A tyrosine on a β-strand, with isoleucines and acidic side chains around it, marks this site on the plasmid maintenance system killer protein from the Parcubacteria group. The binder is a nanobody (VHH). Every structure described here, and every gain, loss or neutral effect, is estimated by computation rather than measured.

Target sequence: MREIRSAHFKRSYKKFAREIRVAFVKQMRFLLADMRHPSLRAKKYDETHGIWQARVTNNVRFYFTIEDDTYYLIEIEKHTD

Starting nanobody: QVQLQESGGGLVQAGGSLRLSCAASGISSSDNISAWYRQTPGKQRERIAIILDDGSTNYVDSVKGRFTISRDDAKNTMYLQMNSLIPEDTAVYYCNLRILIGRYMEDFWGRGTQVTVSS

Co-folded model of the target and the binder:
Amino acid sequence: MREIRSAHFKRSYKKFAREIRVAFVKQMRFLLADMRHPSLRAKKYDETHGIWQARVTNNVRFYFTIEDDTYYLIEIEKHTD
Amino acid sequence: QVQLQESGGGLVQAGGSLRLSCAASGISSSDNISAWYRQTPGKQRERIAIILDDGSTNYVDSVKGRFTISRDDAKNTMYLQMNSLIPEDTAVYYCNLRILIGRYMEDFWGRGTQVTVSS
């Protein structure tokens, strides 16, 4: 598996503190190795468009689609629901 | 408003080639996924080719090696080069643009162009 980041994702990512970005790098290693890694808590977010949600931290999430061998990252944001 | 218009469809003999074009207008975001679909009567639309932001592509097995998706970002146009056509390729072909709005997606469709492959 490989990753691609949307321009929107890149802009959102730059706004986070370094500790969140370091946490994301760790979570991305888990995702590339096995999407079922329990730390990710990966789940379907939008069934219609095949969008997944996974955790960076308890209060930060990232969102992606799966296109064959590629994770396409579309958003990273605070989980403030 | 986003509008998509396909062109290049028509009647062609088996073994022949066609190039479909999809001109897009009204795009305000660079974050999008482009694809070609086709549909035969009584069946659901099938995605046959996709192109991602980095230019990587994927195809369904039935068209792999014969069809090529490409994109010209300067013209906001994507293409489907269809070679070695067979009668089973007869369908209405639709271009699809998925625009990313944060964690959401919005789909836009062309009106479709008929491709008919005669033996």

Numbering is sequential along each chain and follows no antibody scheme. The tyrosine is target Y72, which initially meets binder I33 (CDR1), D53 (CDR2) and L100 (CDR3). Each step is made from, and compared with, the best design so far, called the reference.

## Step 1: D53->N

D53->N, in CDR2, is predicted to improve binding and becomes the reference. Both side chains hydrogen-bond to target Y72 and pack against it, so the contacts do not explain the gain. Shedding a negative charge may help on this acidic surface.

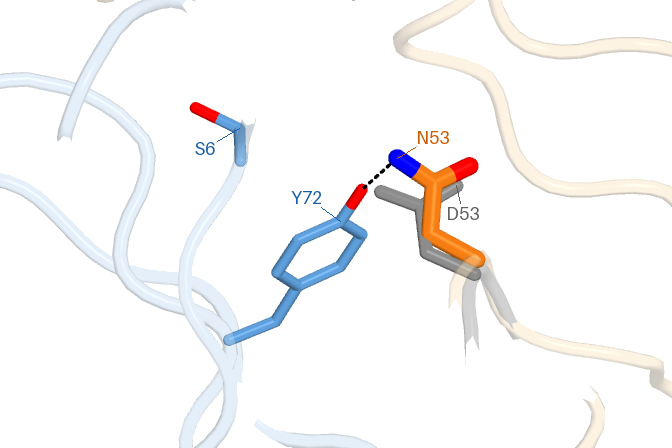
D53->N beside target S6 and Y72, with the old side chain gray, the new one orange and target residues blue. Dashes in these pictures mark polar contacts in a single prediction; the text counts only contacts that most of the models share.

## Step 2: I33->T/D54->L/G102->L/D107->Y

This combination, spanning all three CDRs, ranks far worse. In the reference, binder I33 packs against target Y72 and binder D54 forms a salt bridge with target R2, while binder G102 and D107 only graze the surface. The variant cannot be placed reliably, and no single substitution can be blamed.

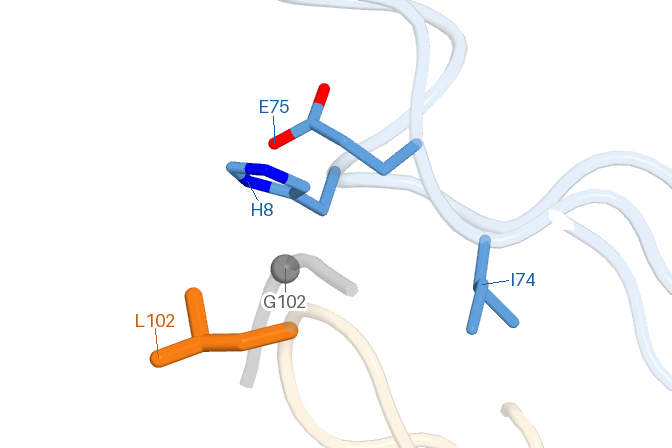
G102->L near target H8, I74 and E75.

## Step 3: I99->V/R103->P/M105->E/D107->E

Together, these CDR3 substitutions are predicted to impair binding severely, and the modelled pose becomes uncertain. They remove the salt bridge from binder R103 to target E77 and put a charge where binder M105 lay against target H49, I51 and T65. Either could contribute; binder I99 and D107 had little or no contact to lose.

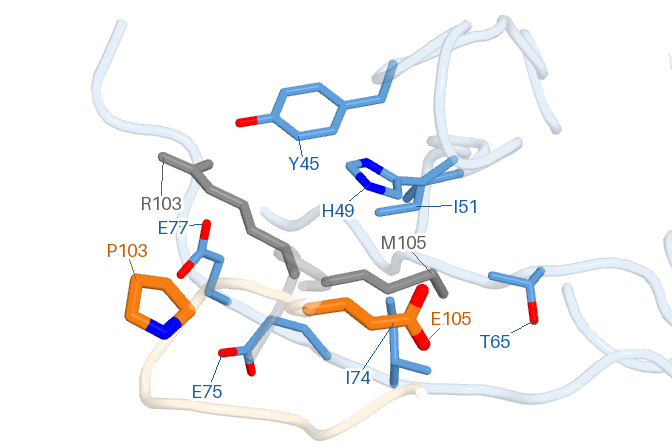
R103->P/M105->E laid onto the earlier pose, with target Y45, H49, I51, T65, I74, E75 and E77.

## Step 4: S30->A/L52->D/N53->K/Y104->D

This variant ranks far worse. The pose shifts, and the binder loses L52's packing on target I4, E67 and T70, N53's hydrogen bond to target Y72, and Y104's hold on target Y45. Binder D54 also leaves target R2, and a new salt bridge from binder R98 to target E67 does not compensate. Introducing charges at packed positions is a plausible cause, though the four effects cannot be separated.

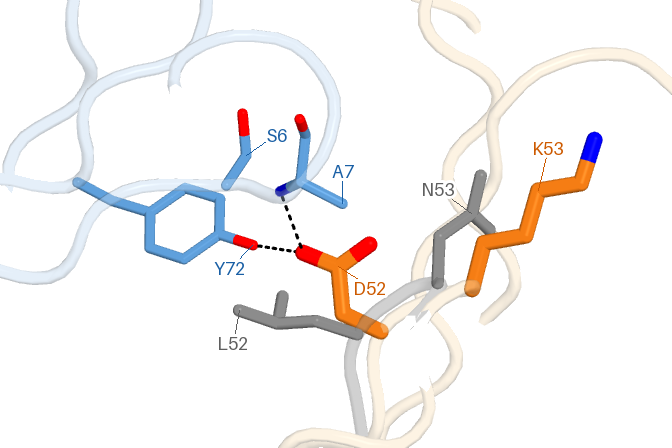
L52->D/N53->K near target S6, A7 and Y72, with the old binder laid onto the new pose.

## Step 5: R103->P

Alone, R103->P in CDR3 is predicted to impair binding. The arginine hydrogen-bonds to target Y45 and Y63, pairs with target E77 and packs along its length. Proline retains only packing against target Y63 and E75, so the lost polar contacts probably matter in this version of the loop.

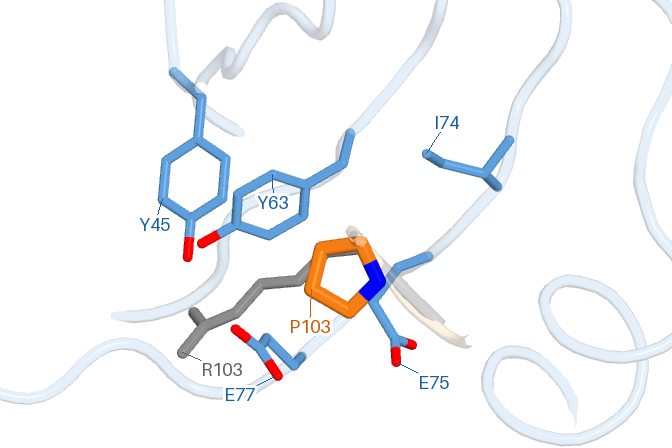
R103->P among target Y45, Y63, I74, E75 and E77.

## Step 6: G102->Y

G102->Y, in CDR3, ranks worse. Glycine lightly brushes target H8, I74 and E75, whereas tyrosine packs against H8. The added contact may be outweighed by crowding, or by the loss of a backbone conformation that glycine adopts easily.

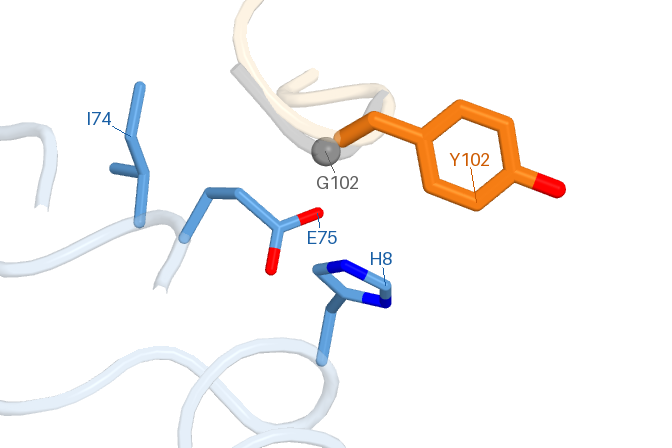
G102->Y beside target H8, I74 and E75.

## Step 7: N58->Q

N58->Q, in CDR2, leaves predicted binding about the same and is not kept. Asparagine hydrogen-bonds to target D68. The longer glutamine still packs there but bonds instead to target D69 and the backbone of E67, suggesting that this acidic turn accommodates an amide in more than one way.

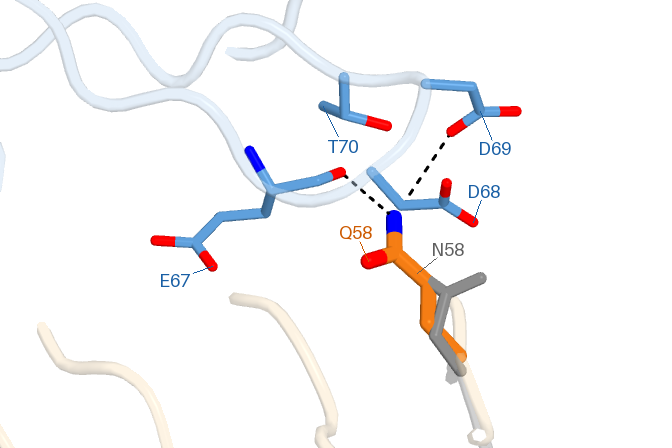
N58->Q near target E67, D68, D69 and T70.

## Step 8: G102->F

With G102->F, the design ranks worse. Like tyrosine, phenylalanine packs against target H8. The hydroxyl is therefore unlikely to be the problem, which points toward ring bulk or lost flexibility.

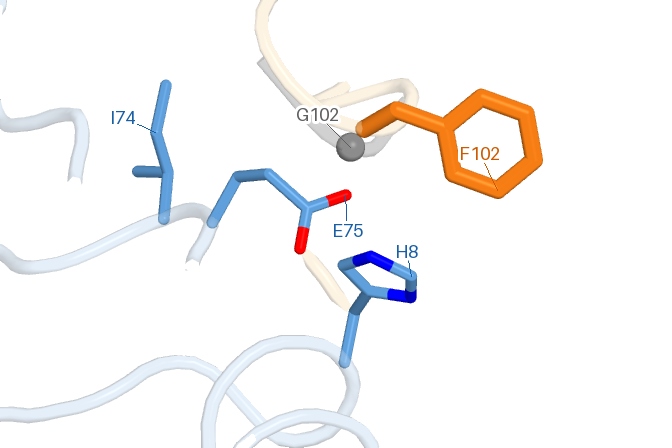
G102->F beside target H8, I74 and E75.

## Step 9: Y104->F

Y104->F, in CDR3, ranks level with the reference and is not kept. The ring still packs against target Y45, and the hydrogen bond lost with the hydroxyl appears dispensable.

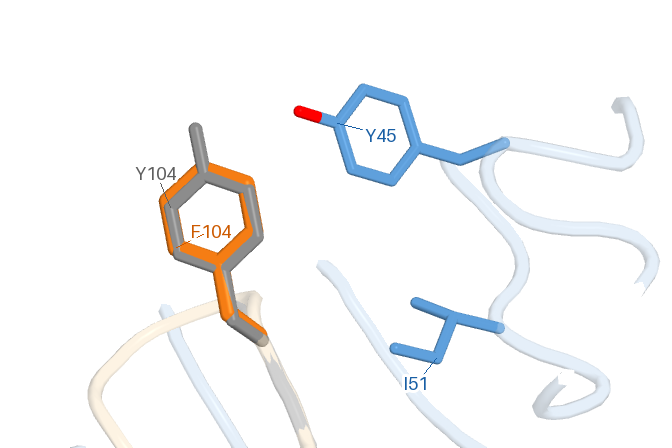
Y104->F beside target Y45 and I51.

## Step 10: D31->E

D31->E, in CDR1, is predicted to impair binding. Both acids pack against target S6 and A7 and hydrogen-bond to the backbone of A7 and H8, so the contacts offer no explanation. Aspartate is a common cap for the start of a helix, and glutamate may pay more to hold the same geometry.

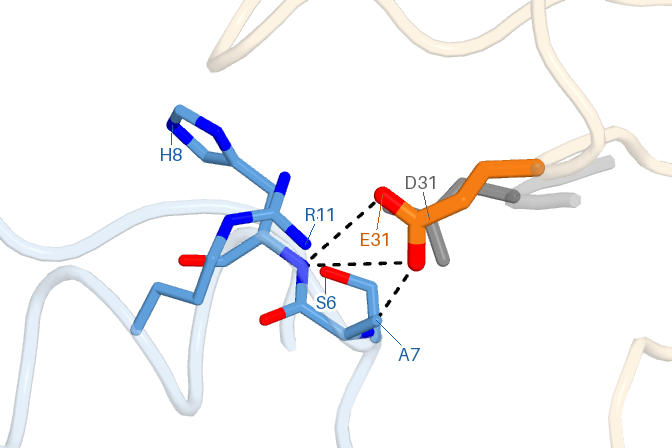
D31->E near target S6, A7, H8 and R11.

## Step 11: Y104->R

Y104->R makes little difference to the ranking, and the reference stands. Arginine gives up both the hydrogen bond and the packing with target Y45, and only skims target I51. Even the ring seems optional here.

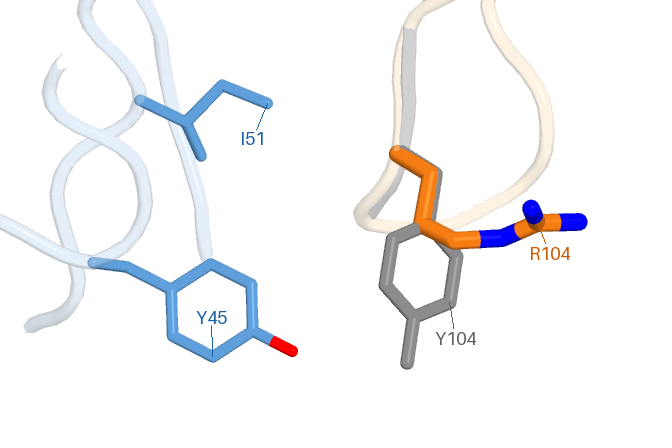
Y104->R beside target Y45 and I51.

## Step 12: R103->E

R103->E ranks far worse. Glutamate still packs against target Y45, Y63 and E75, but it loses arginine's hydrogen bonds and salt bridge and brings a negative charge close to target E75 and E77. Binder N58 also loses its bond to target D68. Repulsion would explain why this costs more than the uncharged proline.

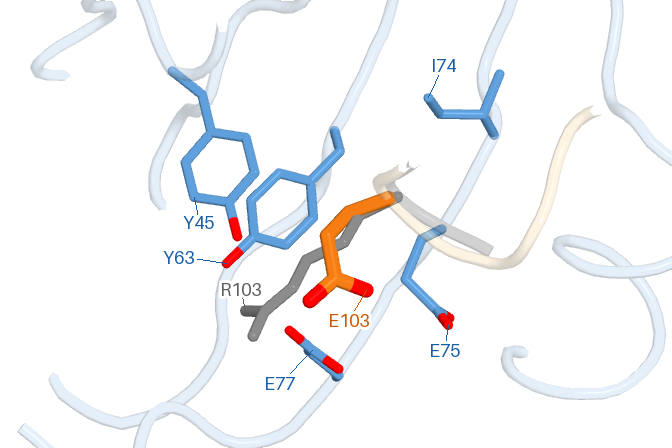
R103->E among target Y45, Y63, I74, E75 and E77.

## Step 13: S30->V/N32->K/L100->F/R103->P

This combination is predicted to improve binding and becomes the reference. Binder F100 keeps leucine's packing on target Y72 and I74 and also reaches T65, while binder M105 withdraws from target I51 and T65. Binder P103 rests against target Y45, Y63 and E75; in CDR1, V30 and K32 make only marginal contact. New salt bridges join binder R47, in the framework, to target D68 and binder R98 to target E67.

Proline alone ranked worse, so its companions appear to offset or alter its effect. The larger ring at binder position 100 is a candidate, but this step does not isolate it.

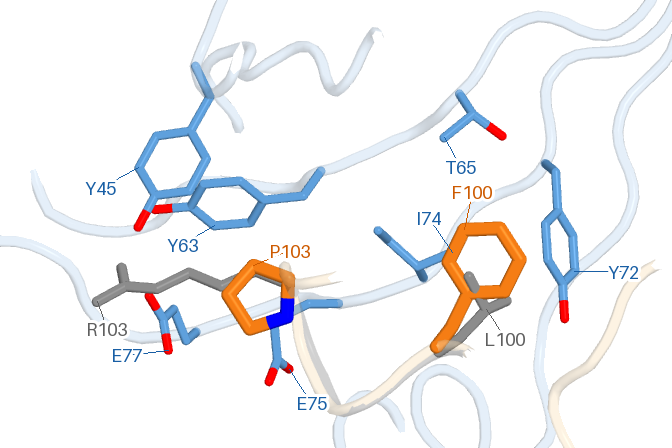
L100->F/R103->P with target Y45, Y63, T65, Y72, I74, E75 and E77.

## Step 14: N53->V

N53->V is predicted to impair binding sharply. Valine packs against target Y72 but cannot hydrogen-bond through its side chain. Binder D31 takes over that bond, losing its packing on target S6 and A7 and its bond to the backbone of H8. A polar partner for the tyrosine thus seems to help keep CDR1 in place.

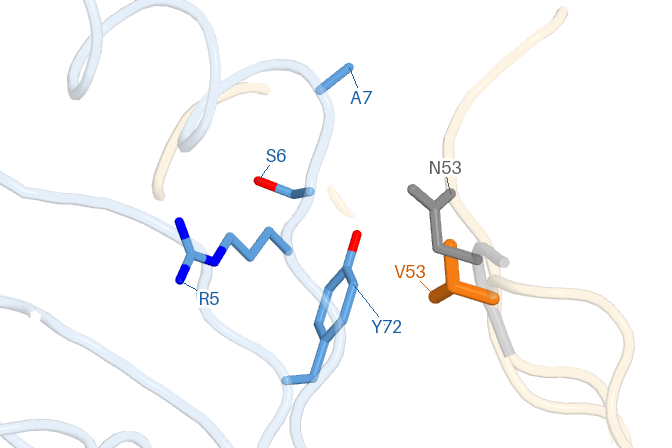
N53->V near target R5, S6, A7 and Y72.

## Step 15: M105->A

M105->A, in CDR3, ranks better and is carried forward. By now methionine packs only against target H49, a contact that alanine preserves. Binder R98 trades its salt bridge with target E67 for packing on H49 and a hydrogen bond to its backbone, while binder R47 releases target D68. The smaller side chain may make room for R98.

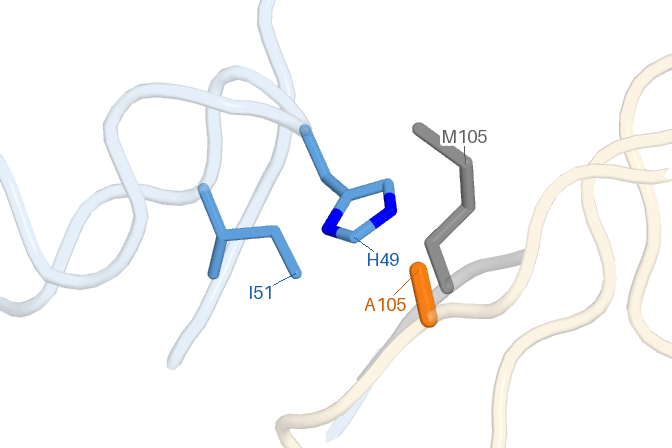
M105->A beside target H49 and I51.

## Step 16: R98->I

R98->I, in CDR3, ranks far worse. Isoleucine makes no stable contact where arginine packed and hydrogen-bonded against target H49. Binder N53 and N58 also lose their bonds to target Y72 and D68, and binder Y104 leaves target Y45. The long, polar arginine probably helps position the whole binder.

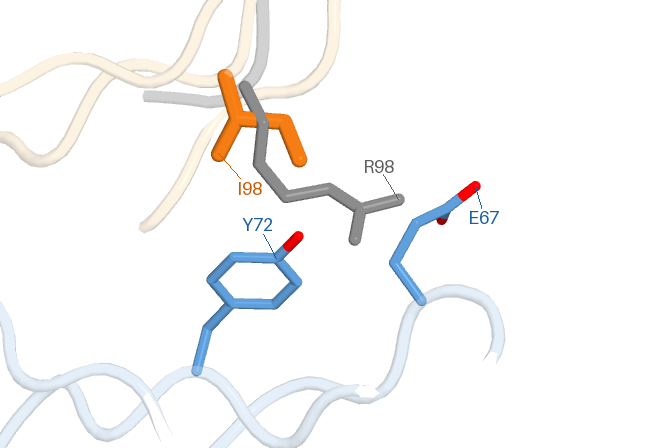
R98->I with target E67 and Y72, the old binder laid onto the new pose.

## Step 17: F100->I

F100->I, in CDR3, is predicted to impair binding. Phenylalanine spans target T65, Y72 and I74, whereas isoleucine reaches only I74. A new backbone hydrogen bond from binder A105 to target H49 does not make up the difference, suggesting that broad coverage of this patch matters.

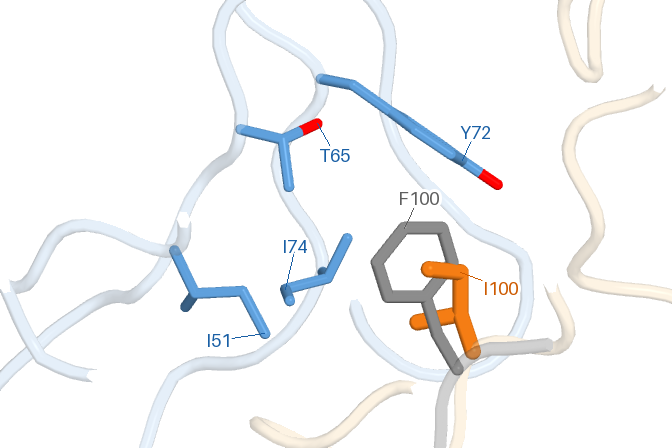
F100->I among target I51, T65, Y72 and I74.

## What the target favors

The best design comes from step 15 and carries S30->V/N32->K/D53->N/L100->F/R103->P/M105->A. It ranks far better than the start, with a confidently predicted interface.

Final nanobody: QVQLQESGGGLVQAGGSLRLSCAASGISSVDKISAWYRQTPGKQRERIAIILNDGSTNYVDSVKGRFTISRDDAKNTMYLQMNSLIPEDTAVYYCNLRIFIGPYAEDFWGRGTQVTVSS

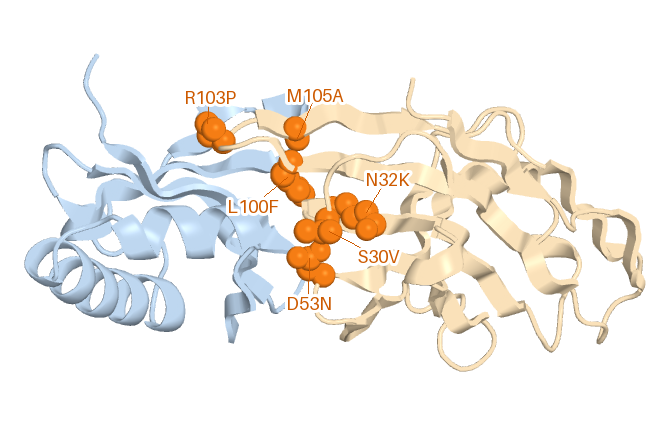
The final complex, with the target pale blue, the binder pale orange and side chains that differ from the start as orange spheres.

The predictions favor a binder built around target Y72, with a neutral hydrogen-bonding amide at binder position 53 and a broad hydrophobic side chain at 100 that also covers target T65 and I74. At target H49 they favor arginine at binder 98 with a small residue at 105, and at the start of the target's A7–H8 helix, aspartate at binder 31. Binder I33 and L52 add packing, and salt bridges join binder D54 to target R2 and binder R47 to target E67, although none of these is tested alone.

Binder positions 58 and 104 tolerate the alternatives tried. Position 103 depends on context: arginine is preferred to proline as a lone change, yet proline serves in the best design. The predictions argue against an acid at 103 facing target E75 and E77, an aromatic ring in place of binder G102, a longer acid at 31, and short, branched hydrophobic side chains at 53, 98 or 100.